Client: What is the target, and where does the binder sit on it?

Consultant: It is a 3-hydroxymyristoyl/3-hydroxydecanoyl-(acyl carrier protein) dehydratase from Bacteroidales, or possibly one domain of it. The site combines an exposed strand, a neighboring helix with acidic and nonpolar side chains, and nearby loops.

Client: Here is the target sequence: MNPYISHFQYPVYSGDSVLELIPQREPMVMVDKFFGIDDRDSFSGLTVTEGNLFCCNGILTEEGVIEHFAQSAAARIGFLFVQNNETVPVGFIGAVSKFSIHAYPRVGNELLTVVSIIQEVENITLAGVKSWVEDELIAEGELKIYLNK

And the starting design, a 93-residue minibinder: SRIVKVVRARALLEALAAEGLIDADLDDPDVEVLAYAVPHGDRVRIMAVQHDPDGTTDAGFLTLSLDDELDVEYLDDDGEPRPLDPETLAALQ

How do they meet?

Consultant: The binder's third strand pairs with the target's backbone between G94 and F99, while its first and second strands face the target's helix around E63, I66 and E67. All the structures and binding outcomes here are computed, not measured.

Client: The first round is L16H/E19H, in the binder's first helix. L16 has no steady target contact, and E19 grazes the target's Y146. Is binding gained or reduced?

Consultant: Neither; predicted binding is unchanged. H19 rests against the target's I93 and H16 makes no lasting contact, so this helix seems peripheral. We keep a mutation only if it improves on the running best, which remains the starting design.

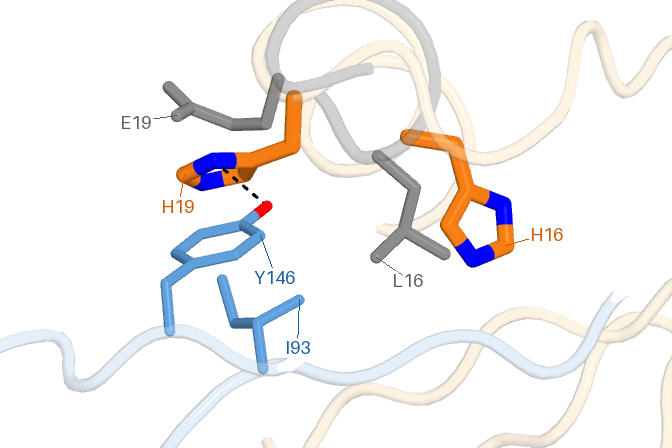
L16H/E19H near the target's I93 and Y146, with old side chains in gray, new ones in orange and target residues in blue. The close-ups each come from a single predicted structure, whose polar contacts are dashed; some don't hold up in repeat predictions, and the text doesn't count them.

Client: In the first strand, Y36 packs against the target's M28 and F54 and hydrogen-bonds to E67. In the third, T56 touches the target's K98. Is Y36H/T56A a better binder than the running best?

Consultant: No, it's predicted to be poorer. H36 keeps only M28, and A56 just brushes the target's K98, F99 and S100. Lost packing is a plausible cause, though either mutation could be responsible.

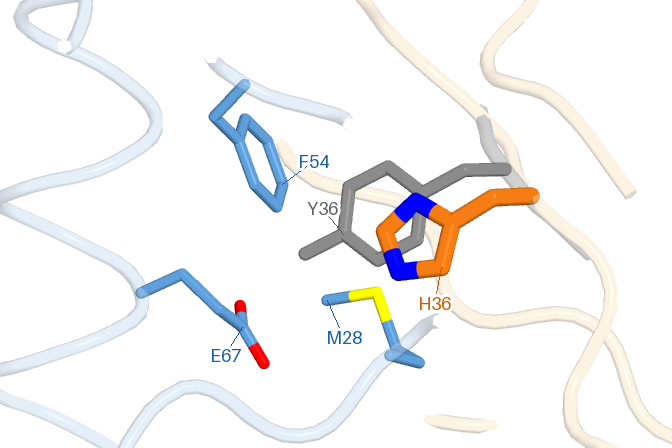
Y36H with the target's M28, F54 and E67.

Client: R43, in the second strand, skims the target's V90. F61, in the third, packs against the target's A70, G94, A95 and V96, with a backbone hydrogen bond to G94. Is R43I/F61V expected to increase affinity?

Consultant: No change is expected. I43 has no steady contact, and V61 loses the ring's packing but keeps the backbone bond. The binder's T57 also gains a backbone bond to the target's K98. Strand pairing may matter more here than the ring.

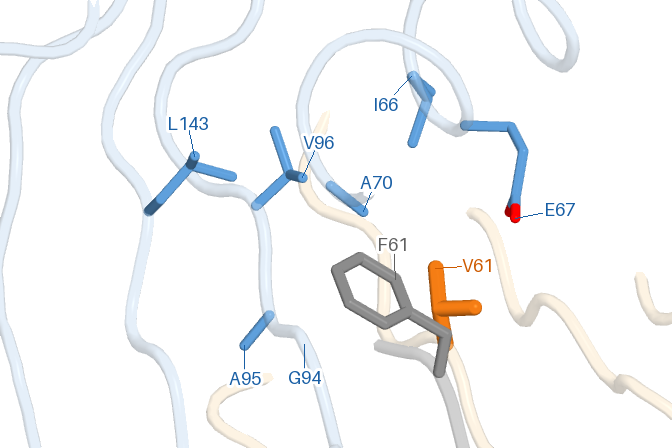
F61V among the target's I66, E67, A70, G94, A95, V96 and L143.

Client: I3, in the binder's opening loop, lies against the target's L53 and F54. Good or bad for binding: I3V?

Consultant: Neither, by prediction. Valine reaches both residues, so the extra carbon of isoleucine appears dispensable.

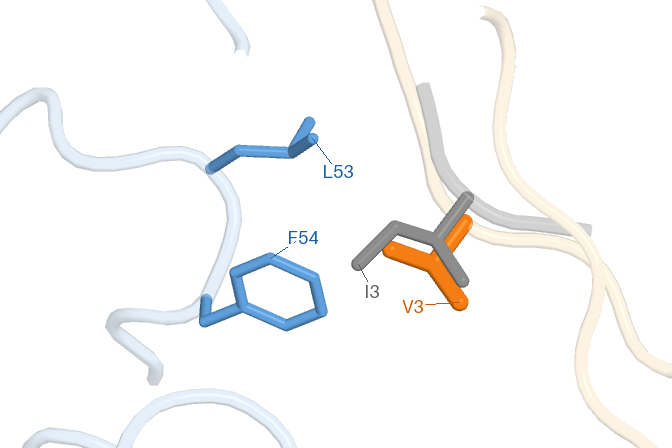
I3V beside the target's L53 and F54.

Client: A59, in the third strand, packs against the target's I66 and makes a backbone hydrogen bond with V96. What does A59Y do to affinity?

Consultant: It lowers predicted affinity sharply, and no reliable bound arrangement emerges. A tyrosine ring probably cannot fit against the target's helix while the strands stay paired.

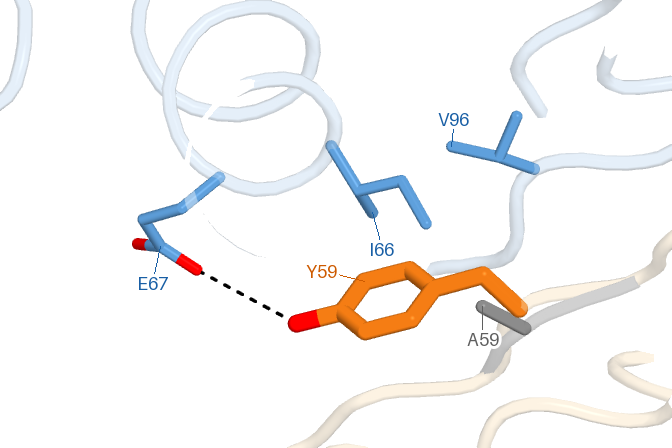
A59Y with the target's I66, E67 and V96.

Client: Back to I3, on the target's L53 and F54. Would I3L tighten or loosen the grip?

Consultant: Neither, likely. Leucine keeps both contacts, while the binder's F61 trades the target's V96 for L143. Taken with valine, this suggests the nonpolar patch accepts several aliphatic shapes.

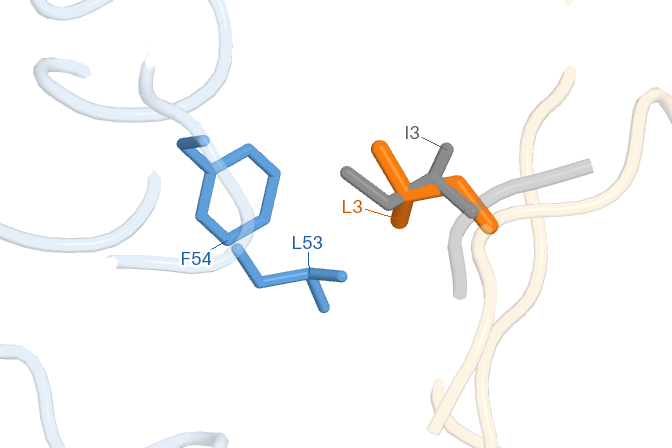
I3L beside the target's L53 and F54.

Client: S1, at the binder's tip, touches the target's P27. Is binding gained or reduced with S1G?

Consultant: It's unchanged in the model. Glycine only grazes the target's P27 and L53, so the serine's contact probably contributes little.

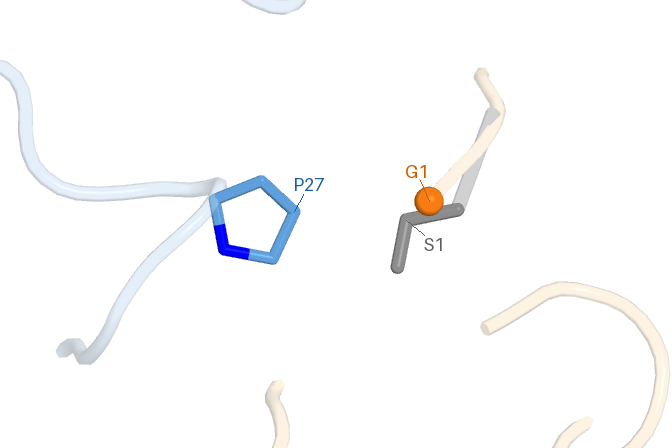
S1G near the target's P27.

Client: L21, in a binder loop, packs against the target's I93, A95 and Y146. Does L21R make a better binder than the running best?

Consultant: Yes, it's predicted to be better, and it becomes the running best. R21 retains only Y146. Arginine can lie along an aromatic ring with its charge exposed to water, which may suit this edge, but the contacts alone don't explain the gain.

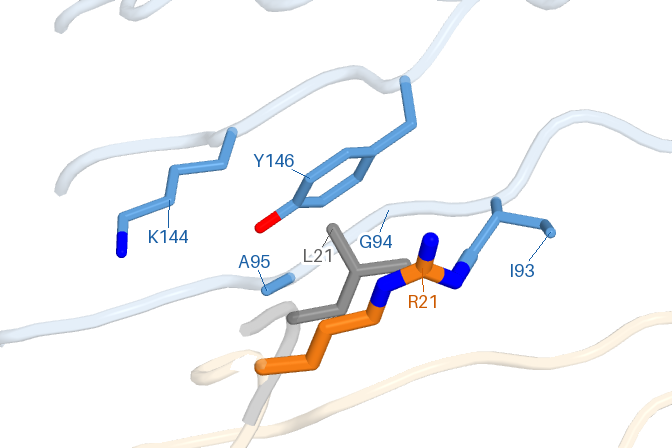
L21R with the target's I93, G94, A95, K144 and Y146.

Client: Now, on top of L21R, comes G55Q/A59S in the third strand. G55 brushes the target's F99, and A59 sits on I66 with its backbone bonded to V96. Is affinity expected to increase?

Consultant: No; a large decrease is expected, with no dependable placement of the binder. Serine may bring an unsatisfied hydroxyl against the target's nonpolar I66, or the strand may need glycine's flexibility at 55. This round cannot separate the two.

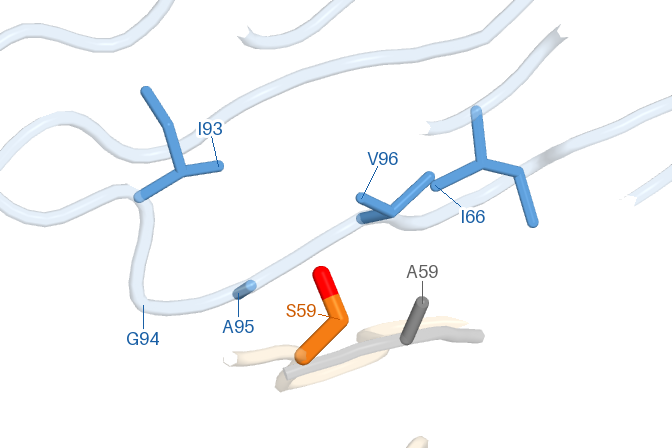
A59S with the target's I66, I93, G94, A95 and V96.

Client: R8 is in a binder loop and has no steady target contact. Good or bad for binding: R8E?

Consultant: Bad, according to the prediction. E8 makes no contact either, and the binder's F61 picks up the target's I93, which doesn't explain the loss. Reversing the charge might disturb the binder's fold or disfavor its approach to the acidic helix.

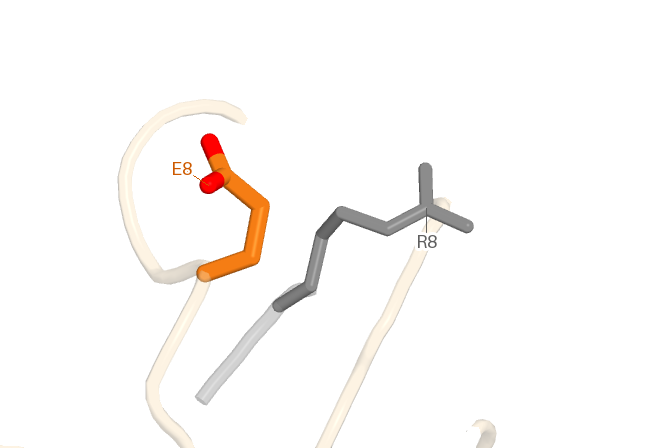
R8E, with no target residue close enough to be drawn.

Client: P39, in the first strand, lies against the target's R25 and E26, and R43 skims V90. What does P39E/R43E do to affinity?

Consultant: It lowers it in the model. E39 only brushes the target's R25, and E43 has no steady contact. Losing proline's packing and rigidity could matter, as could more negative charge near an acidic site.

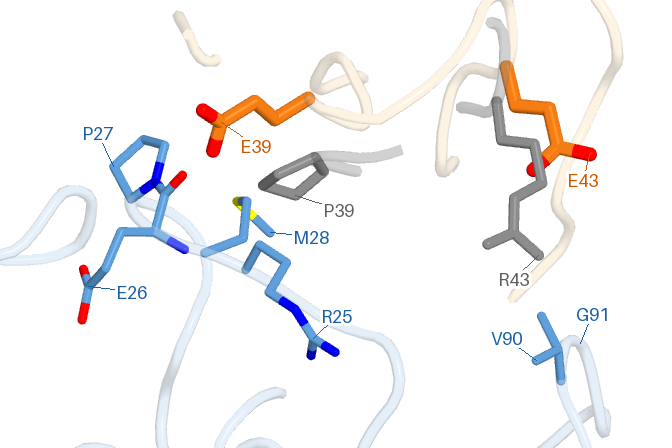
P39E/R43E with the target's R25, E26, P27, M28, V90 and G91.

Client: L34, in the first strand, touches the target's E63. M47, in the second, spans the target's E63, I66 and E67. Would L34K/M47A tighten or loosen the grip?

Consultant: Loosen it greatly, by prediction. K34 forms a salt bridge with E63, but A47 loses its hold on the helix. An exposed charge pair probably cannot repay the missing packing, although neither mutation is isolated here.

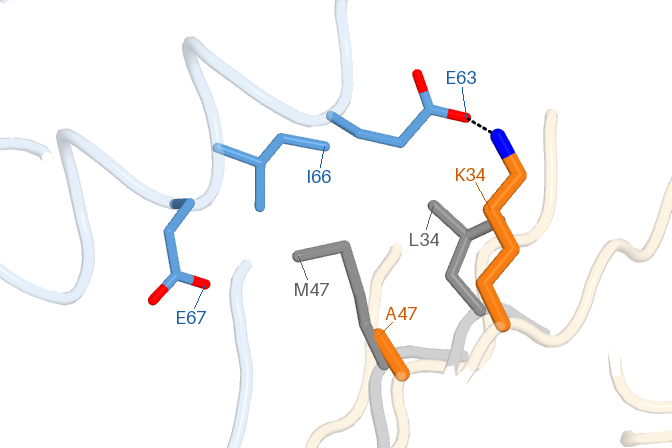
L34K/M47A facing the target's E63, I66 and E67.

Client: V49, in the second strand, only just reaches the target's E63. Is binding gained or reduced with V49L?

Consultant: Neither; computed binding holds steady. The longer leucine does pack against E63, but nonpolar contact with a charged side chain may be worth little.

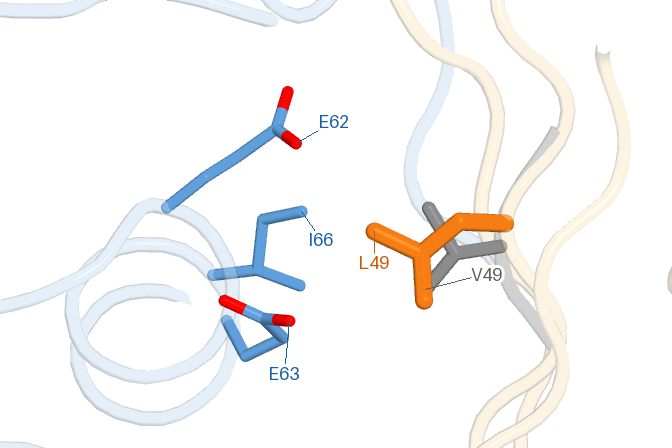
V49L near the target's E62, E63 and I66.

Client: T57, in the third strand, hydrogen-bonds to the target's E62, packs against E62 and F99, and pairs with the backbone of K98 and F99. Is the T57H version better than the running best?

Consultant: No, it's predicted to bind less well. Histidine keeps all those contacts, so they don't account for the drop. Threonine's compact, branched shape favors strands and may hold the geometry better.

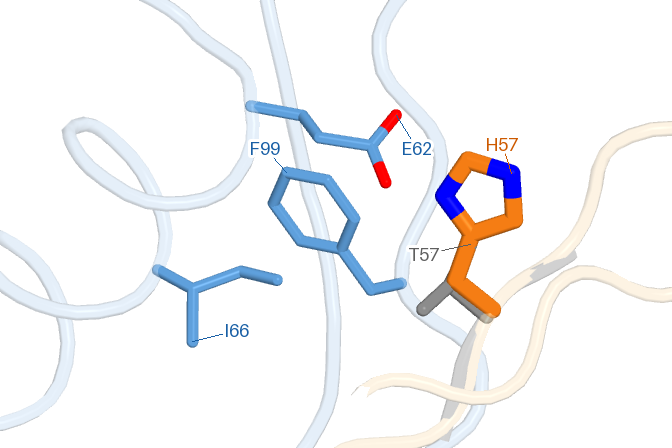
T57H with the target's E62, I66 and F99.

Client: M47 again, lying across the target's E63, I66 and E67. Is M47R expected to increase affinity?

Consultant: No; a steep decrease is expected, and the model cannot place the binder with confidence. Despite the flanking glutamates, the spot probably needs nonpolar bulk over I66. That would also fit the earlier result with alanine.

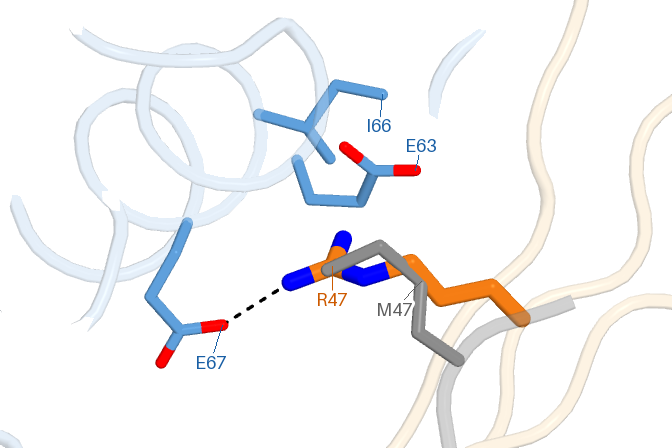
M47R facing the target's E63, I66 and E67.

Client: Y36 contacts the target's M28, F54 and E67, and A59 contacts its I66 and V96. Good or bad for binding: Y36N/A59I?

Consultant: Very bad in the prediction, which yields no trustworthy complex. Isoleucine may crowd the target's I66, as tyrosine presumably does, and asparagine offers little nonpolar surface to M28 and F54. Either could be enough.

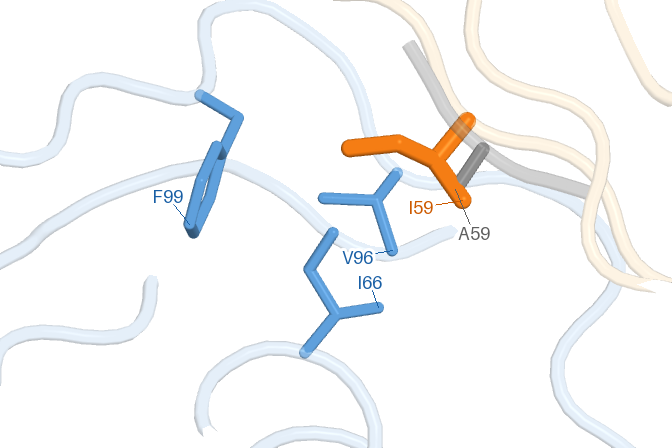
A59I with the target's I66, V96 and F99.

Client: What does Y36I alone do to affinity? It replaces that same tyrosine, with its packing on the target's M28 and F54 and its hydrogen bond to E67.

Consultant: Nothing meaningful; predicted affinity holds steady. I36 keeps the packing without the hydrogen bond. The binder's R45 gains contact with M28, and S1 leaves the target's P27. Nonpolar surface seems to count for more than the hydroxyl, consistent with the histidine and asparagine rounds.

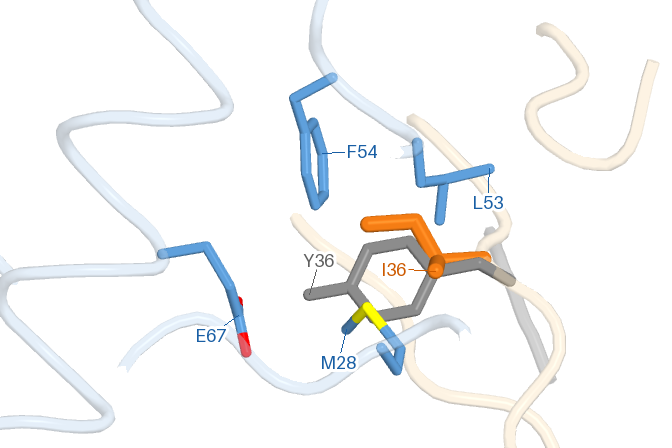
Y36I with the target's M28, L53, F54 and E67.

Client: L13 is in the first helix and L62 in the third strand. Neither has a steady target contact in the running best. Would L13V/L62V tighten or loosen the grip?

Consultant: It's predicted to tighten it greatly, giving a new running best. Neither valine makes steady contact, but the binder's D23 now packs against and hydrogen-bonds to the target's Y146. The binder's Y36 leaves M28 and hydrogen-bonds to the target's E63, while its L34 and its like-charged E32 both lose their approach to E63. The smaller side chains may let the binder settle differently, though neither can take the credit alone.

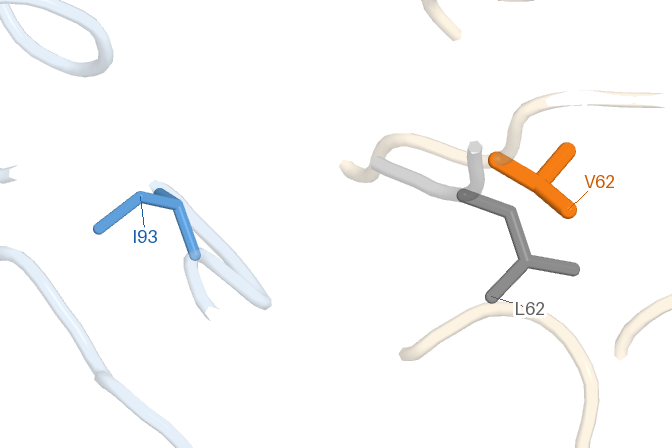
L62V near the target's I93.

Client: Which design is best overall?

Consultant: The one carrying L13V/L21R/L62V, with a confidently modelled interface and far better predicted binding than the start. Its sequence is: SRIVKVVRARALVEALAAEGRIDADLDDPDVEVLAYAVPHGDRVRIMAVQHDPDGTTDAGFVTLSLDDELDVEYLDDDGEPRPLDPETLAALQ

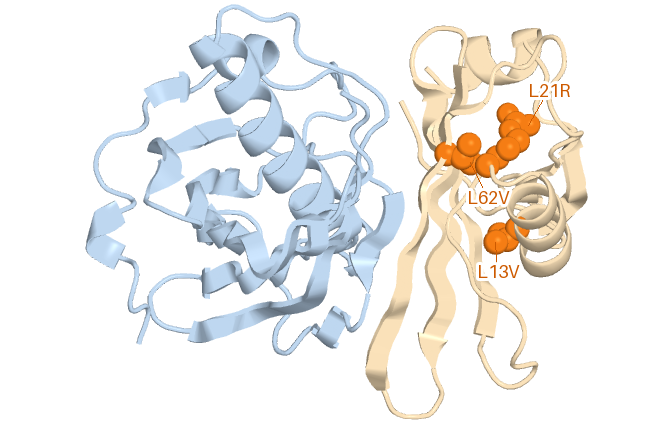
The whole final complex, with the target in pale blue, the binder in pale orange and side chains that differ from the start as orange spheres.

Client: So what does this target want from a binder?

Consultant: The predictions favor a strand paired with the target's V96 to F99, backed by close packing on I66. On the binder, that means compact threonine at 57, small nonpolar alanine at 59 and a long, uncharged methionine at 47. Position 36 does best with tyrosine or isoleucine, while 3 accepts several aliphatic residues and 61 appears tolerant of valine.

Around that core, the best model has polar partners for the target's charges: binder H51 and T57 for E62, Y36 for E63, R45 for E67, and D23 for K144 as well as Y146. The predictions also favor arginine at 21 and the valine pair at 13 and 62, so positions with little direct contact deserve attention.

They argue against bulk at 59, charge at 47, histidine at 57 and glutamate at 8. With less certainty, since these come in pairs with other mutations, they disfavor serine at 59, glutamine at 55, alanine at 47, small polar residues at 36, and glutamates at 39 and 43.